Target, a BrnT family toxin: MRITFDPTKRDKTLSERGLDFDDAALIFAGVTLEVEDTRKDYDEMRVICYGLLEGRMIVVGYTPRGADRHVFSMRKANEREQKRIAPLLKV

Starting nanobody binder, numbered sequentially along its chain: EVQLLESGGGEVQPGGSLRLSCAASGFTLSSYFMSWYRQAPGKQREWVSTIYYDGSTYYAESVKGRFTISRDNAKNTLYLQMSSLRAEDTAVYYCAKERKGVMSNNPNLPEYWGQGTLVTVKP

A model of the two together, with the target as the first chain:
Amino acid sequence: MRITFDPTKRDKTLSERGLDFDDAALIFAGVTLEVEDTRKDYDEMRVICYGLLEGRMIVVGYTPRGADRHVFSMRKANEREQKRIAPLLKV
Amino acid sequence: EVQLLESGGGEVQPGGSLRLSCAASGFTLSSYFMSWYRQAPGKQREWVSTIYYDGSTYYAESVKGRFTISRDNAKNTLYLQMSSLRAEDTAVYYCAKERKGVMSNNPNLPEYWGQGTLVTVKP
Repeated sequence: MRITFDPTKRDKTLSERGLDFDDAALIFAGVTLEVEDTRKDYDEMRVICYGLLEGRMIVVGYTPRGADRHVFSMRKANEREQKRIAPLLKV
Repeated sequence: EVQLLESGGGEVQPGGSLRLSCAASGFTLSSYFMSWYRQAPGKQREWVSTIYYDGSTYYAESVKGRFTISRDNAKNTLYLQMSSLRAEDTAVYYCAKERKGVMSNNPNLPEYWGQGTLVTVKP
């Protein structure tokens, strides 16, 4: 699986949140729930992916690019998301 | 009424190829995330591949580089081109309509399923 991202945004997120965009590949390889983000009229499709990294629920924002995923956001899921999404991630 | 009709399954030698088809009716196929899943004997149904609205495609690691998902919007039909087939690819293959705006590699979430088509790769 190929992941792309803005290096500046990757470095900022790693510095500020301790989350590395390169680790999104591990999240995508596991059990996930993905929802199209239609809250705004974006130029490209945006997808919100809920998954697990080292047992922690992480929320990854990406834009599909053919066979690649362009990651633009990573953050920890908040408490409401964890309660709502955790049952849907169990297979 | 939503229908998904798979075809193209059969027996094949290792290293061989098959193309599966899924004719969709009752909805516009390109308005949904559309997926293939498979179920080998004695195993849980597992995600294989998904095609997104914009034509982006994603694959399970076990089939990446060997399988190609595609669609023909004019025929409202989903395809799975399978090549370099191995014994472990033996399974019933299912076409799945995901829920609007949702994609998951969880087989409990798709909204509608086809009846499946059997692919057997001889040992």

All the structures and binding outcomes here are computed predictions, and none has been measured.

Q: I'm tempted to drop the variant with V to Y at position 102 and M to H at position 103. Would that mean missing a better binder?

A: No, predicted binding declines, so the starting design remains the current lead. In the binder's CDR3 loop, V102 only grazes target L33 and E34, while M103 rests against E34 and shares a backbone hydrogen bond with it. The variant has no reliable pose, so neither mutation can be singled out.

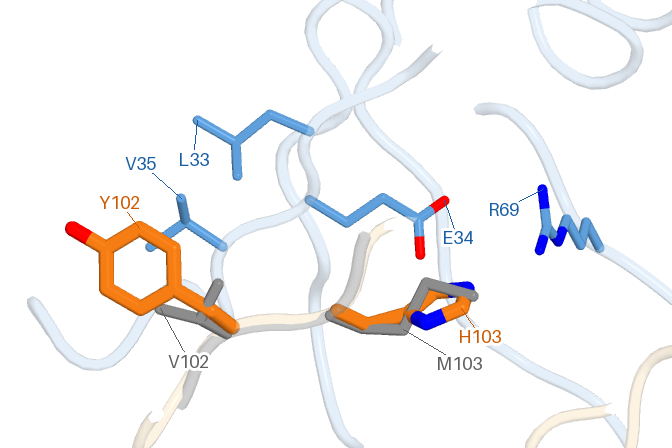
V to Y at position 102 and M to H at position 103, with old side chains gray, new ones orange, and target L33, E34, V35 and R69 blue. Here and below, any dashes link polar atoms that lie close in one sampled model; a bond that most other predictions lack is treated as absent in the text.

Q: How do Y to L at position 52 and G to I at position 101 affect recognition of the target?

A: Predicted recognition suffers, and the binder's placement becomes uncertain. Binder Y52, in CDR2, hydrogen-bonds to target E34 and Y62, which a leucine side chain cannot do. Binder G101, in CDR3, pairs with the backbone of target E36, where isoleucine may be too bulky. Either could be responsible.

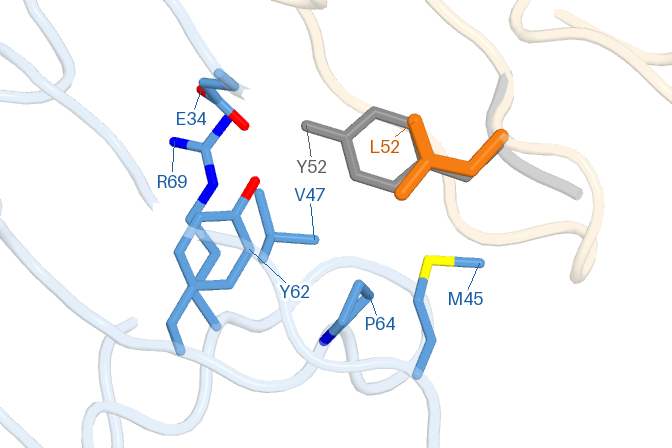
Y to L at position 52, overlaid on the lead's pose near target E34, M45, Y62 and P64.

Q: Does combining V to D at position 102 with N to M at position 106 strengthen the binder's hold?

A: No, modelled binding gets weaker, with no dependable pose. Binder N106, in CDR3, hydrogen-bonds to the backbone of target L88 and touches V91. Methionine lacks asparagine's amide, and aspartate may be repelled by nearby target E34, though neither effect is isolated.

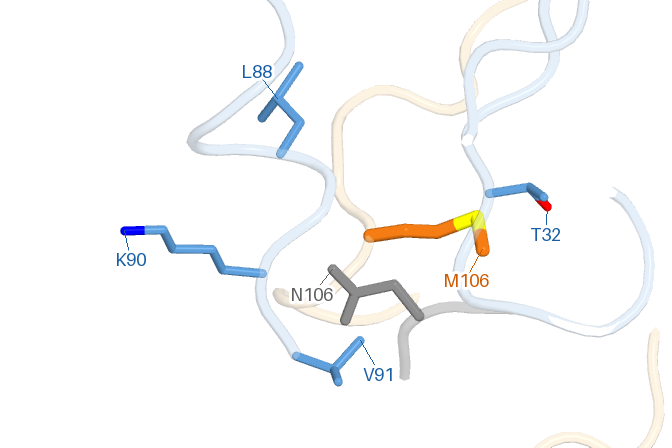
N to M at position 106, overlaid on the lead's pose near target L88, K90 and V91.

Q: Where does the variant with S to L at position 56 and Y to W at position 58 stand against the current lead?

A: Behind it in predicted binding. In CDR2, binder S56 hydrogen-bonds to the backbone of target G66, while binder Y58 bonds to that of target D68 and leans on R69. The new contacts are uncertain, but both mutations remove a hydroxyl and add bulk, which may fit this surface poorly.

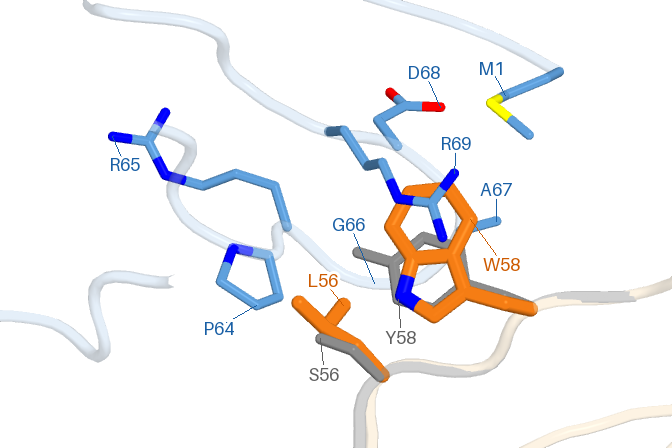
S to L at position 56 and Y to W at position 58, overlaid on the lead's pose near target G66, D68 and R69.

Q: Would I miss a better binder by skipping S to G at position 56 with Y to W at position 58?

A: No, binding is expected to decline, and no trustworthy pose emerges. Glycine cannot make serine's side-chain bond to target G66. Tryptophan appears in both this variant and the previous one, making it a suspect, but both also lose binder S56.

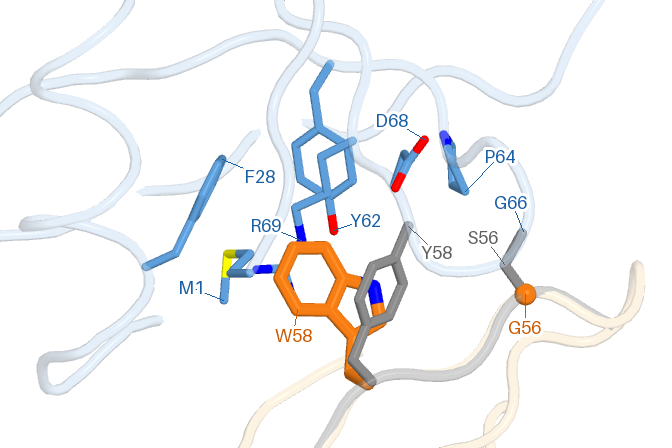
S to G at position 56 and Y to W at position 58, overlaid on the lead's pose near target P64, G66, D68 and R69.

Q: Could you help me understand what G to K at position 101 does to recognition?

A: Recognition is predicted to suffer. Lysine might seem a natural partner for acidic target E36, but binder G101 meets that residue backbone to backbone. The variant cannot be placed reliably, so it is only an inference that this pairing needs glycine's small size or flexibility.

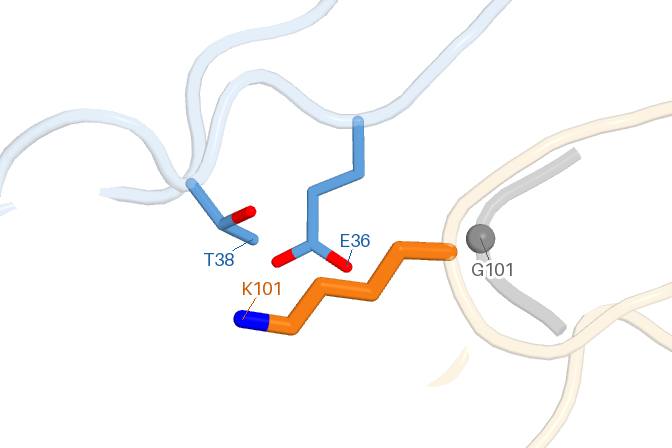
G to K at position 101, overlaid on the lead's pose near target E36 and T38.

Q: Does S to R at position 104 tighten the binder's grip?

A: No, computed binding weakens, and the pose is unresolved. Binder S104, in CDR3, hydrogen-bonds to the backbone of target T32 and sits against L33. A long, charged arginine probably fits badly so close to a backbone and a hydrophobic side chain.

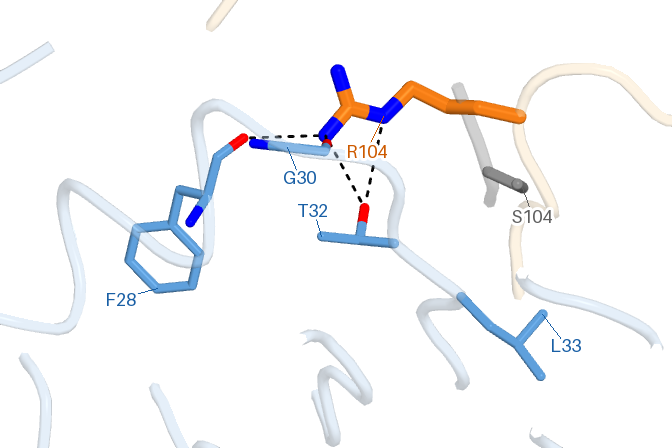
S to R at position 104, with target F28, G30, T32 and L33.

Q: How does the variant with F to M at position 33 and T to I at position 57 compare with the current lead?

A: It falls behind in predicted binding, without a clear pose. Binder F33, in CDR1, lies against target M45, and flexible methionine may replace its flat ring poorly. Binder T57, in CDR2, bonds to target G66 through backbone atoms that isoleucine also has. The separate effects remain unknown.

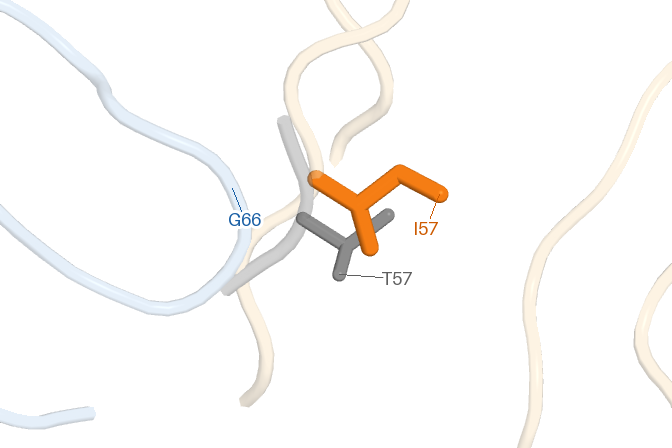
T to I at position 57, with target G66.

Q: Suppose I drop M to T at position 103 with N to V at position 106. Am I losing a better binder?

A: No, modelled binding declines, and the new contacts cannot be established. Valine has no side-chain group to bond to target L88 as binder N106 does. Threonine could in principle keep the backbone bond to target E34, but its own effect is hidden in the pair.

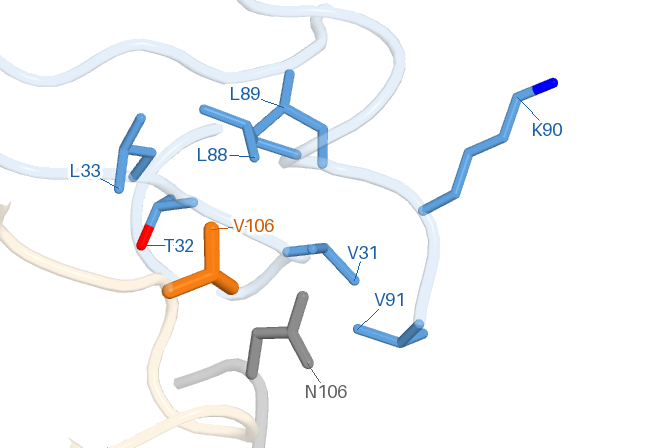
N to V at position 106, overlaid on the lead's pose near target L33, L88 and V91.

Q: What happens to recognition with M to Y at position 103 and N to Y at position 106?

A: It worsens in the prediction, which yields no convincing pose. The original binder residues hydrogen-bond to the target backbone at E34 and L88. Two large rings may crowd CDR3 away from those partners, although either alone might account for the result.

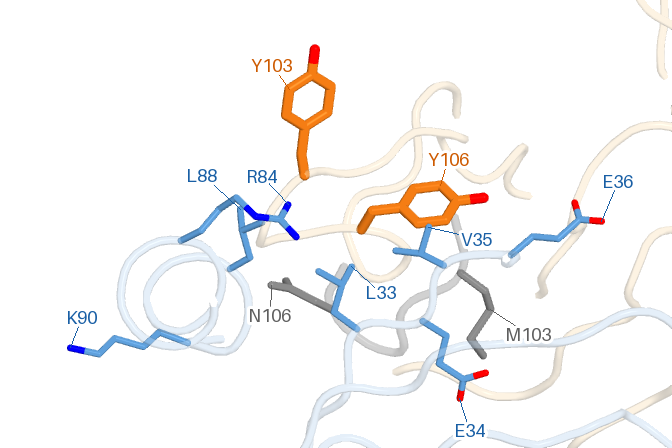
M to Y at position 103 and N to Y at position 106, overlaid on the lead's pose near target L33, E34 and L88.

Q: Do Y to N at position 58 and N to Y at position 105 strengthen binding?

A: No, binding is predicted to weaken, and the placement is doubtful. Binder N105, in CDR3, hydrogen-bonds to the backbones of target G30 and T32, an arrangement tyrosine is unlikely to copy. Position 58 also loses the ring that lies against target R69. Both losses may matter.

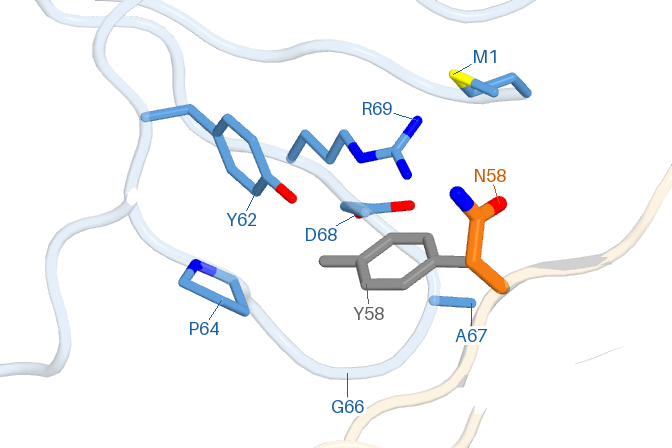
Y to N at position 58, overlaid on the lead's pose near target P64, D68 and R69.

Q: Would you tell me where T to H at position 57 with S to V at position 104 stands relative to the current lead?

A: About level in predicted binding, so neither mutation is carried forward. Binder H57 keeps the backbone bond to target G66. Binder V104 loses the bond to target T32 but stays against L33, a suitable neighbour for a small hydrophobic group.

Elsewhere, binder Y58 and M103 gain contact with target A67 and V47 respectively, while binder N106 loses touch with target V91. These gains and losses may cancel.

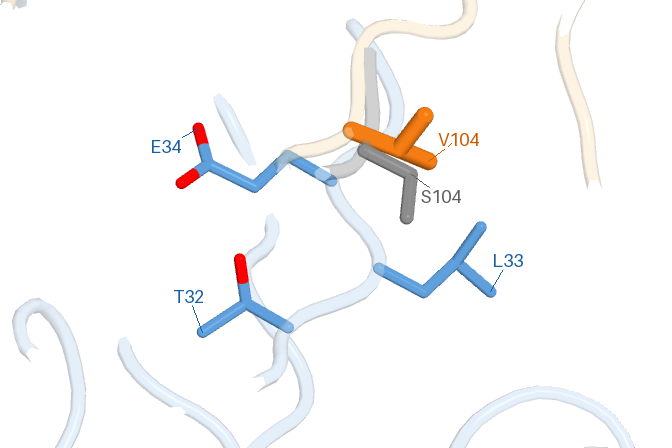
S to V at position 104, with target T32, L33 and E34.

Q: If I leave Y to E at position 52 off the panel, do I miss a better binder?

A: No, computed binding declines, with no reliable pose. Besides its two hydrogen bonds, binder Y52 nestles against target M45, Y62 and P64. Glutamate removes the ring and would bring a negative charge near target E34, both plausible costs.

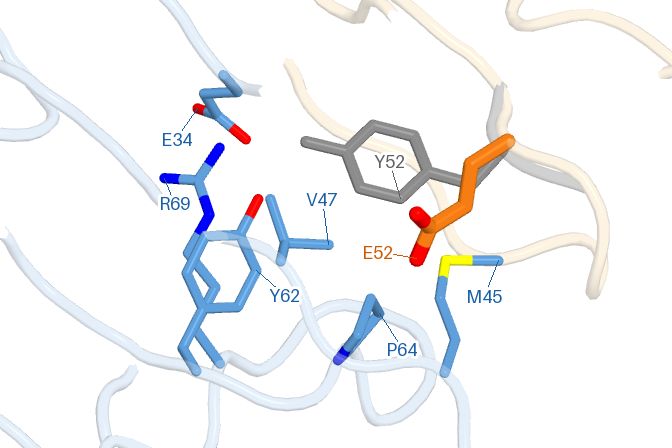
Y to E at position 52, overlaid on the lead's pose near target E34, M45, Y62 and P64.

Q: How does Y to H at position 52 change recognition?

A: Predicted recognition suffers, and the pose is again uncertain. Histidine is aromatic and can form hydrogen bonds, but it is shorter than tyrosine. Bonding to both target E34 and Y62 may require tyrosine's full reach.

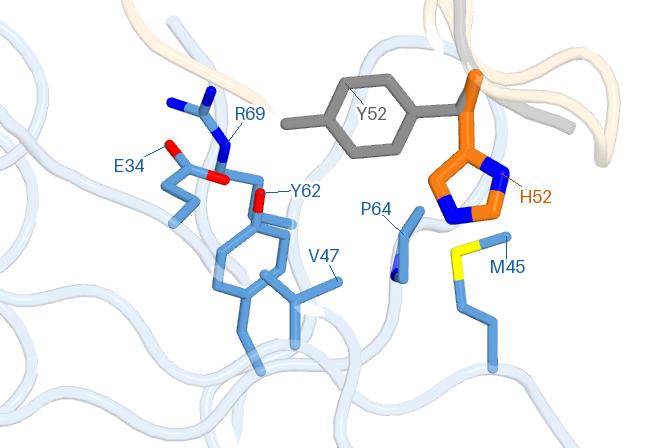
Y to H at position 52, overlaid on the lead's pose near target E34, Y62 and P64.

Q: Does M to A at position 103 strengthen how the binder holds the target?

A: Yes, it strengthens predicted binding, and this variant becomes the current lead. Binder A103 keeps the backbone hydrogen bond with target E34 while giving up methionine's packing against it. No new contact explains the gain. Perhaps a small side chain lets the backbones pair more easily.

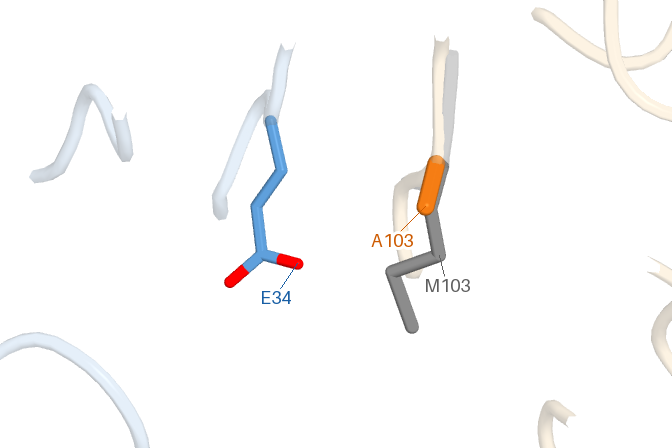
M to A at position 103, with target E34.

Q: Where does adding F to V at position 33 and N to P at position 108 leave us against the current lead?

A: Far behind in modelled binding, with no credible pose. Valine may be too short to reach target M45 as binder F33 does. Binder N108 only brushes target K90 and V91, but proline restricts the backbone and could reshape CDR3. The large loss cannot be assigned to either alone.

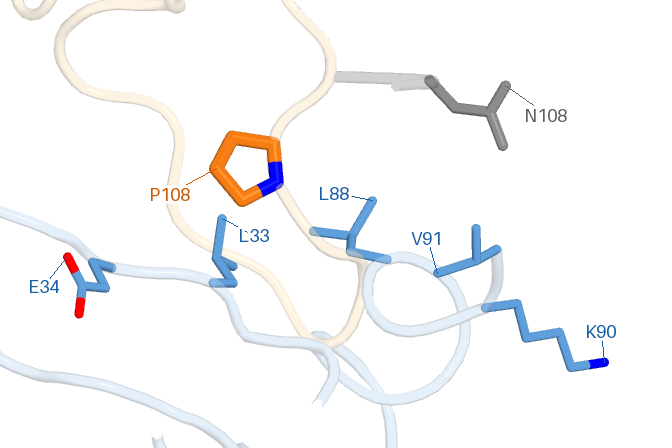
N to P at position 108, overlaid on the lead's pose near target L88, K90 and V91.

Q: Would dropping Y to F at position 58 with E to G at position 98 mean missing a better binder?

A: Yes, keep it: it is predicted to bind far better, and both mutations join A103 in the current lead. Binder Y58 by now touches target P64, A67 and R69. F58 retains those contacts and loses the hydrogen bond to the backbone of target D68, so the hydroxyl appears dispensable.

Binder position 98, in CDR3, has no lasting target contact before or after. Glycine might relax the loop, or removing a negative charge might ease the approach to target E34 and E36. The contacts do not explain the gain, and neither mutation is tested alone.

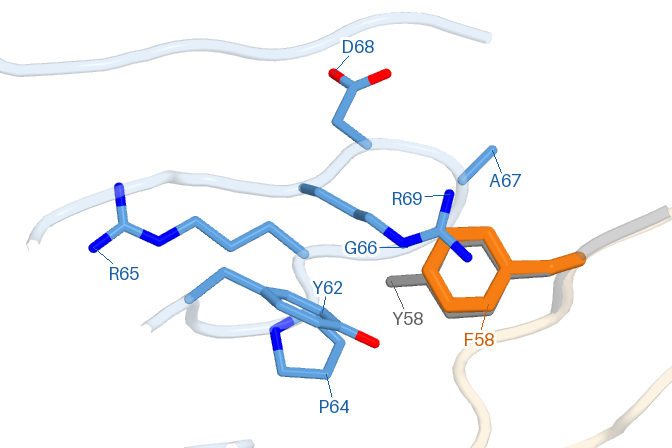
Y to F at position 58, with target P64, A67, D68 and R69.

Q: Could you explain the effect of Y to L at position 53 and D to N at position 54 on recognition?

A: Predicted recognition improves, and both CDR2 mutations enter the current lead. Binder L53 gives up tyrosine's hydrogen bond and packing with target E36 but stays against hydrophobic M45. Binder N54 keeps its own contact with M45 and adds a bond to the backbone of target P64, plausibly because its amide can donate a hydrogen bond where aspartate cannot.

Binder S56 also gains a bond to target P64, and binder F33 now touches target E36, while binder Y52 loses contact with target M45. The credit belongs to the pair.

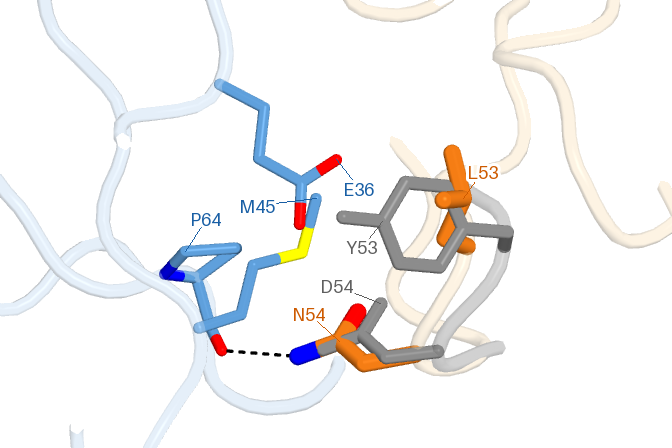
Y to L at position 53 and D to N at position 54, with target E36, M45 and P64.

The best design overall carries L53, N54, F58, G98 and A103, has a confidently modelled interface, and is predicted to bind far better than the start: EVQLLESGGGEVQPGGSLRLSCAASGFTLSSYFMSWYRQAPGKQREWVSTIYLNGSTFYAESVKGRFTISRDNAKNTLYLQMSSLRAEDTAVYYCAKGRKGVASNNPNLPEYWGQGTLVTVKP

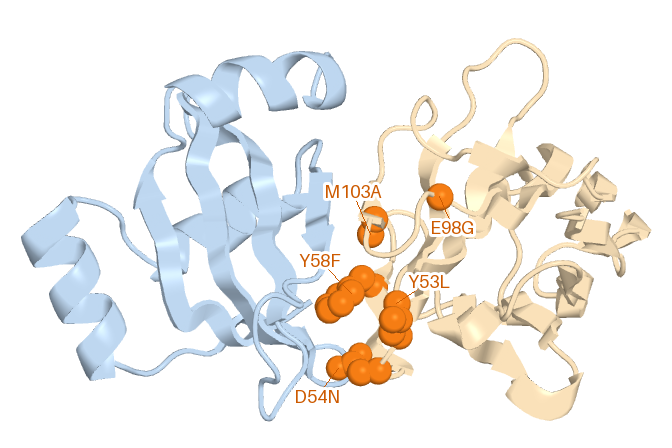
The whole final complex, with the target pale blue, the binder pale orange, and side chains that differ from the start as orange spheres.

The predictions favor a binder that hydrogen-bonds to this target's exposed backbone. In CDR3, that means small residues, G101 and A103, pairing with target E36 and E34, and a compact side chain at binder position 104 against target L33. The asparagines at binder positions 105 and 106 seem worth keeping for their bonds to target G30, T32 and L88, although neither is changed alone.

In CDR2, the predictions favor tyrosine at 52 to bridge target E34 and Y62, small hydrogen-bond donors at 54 and 56 for the backbone around target P64 and G66, and phenylalanine at 58, whose gain comes together with binder G98. Binder position 57 works through its backbone, while F33 and L53 supply hydrophobic cover for target M45.

The clearest things to avoid are replacing binder Y52 and putting long, positively charged side chains at 101 or 104. Tryptophan at 58, rings at 103, loss of the ring at 33 and proline at 108 also accompany weaker predicted binding, but each is seen only alongside another mutation.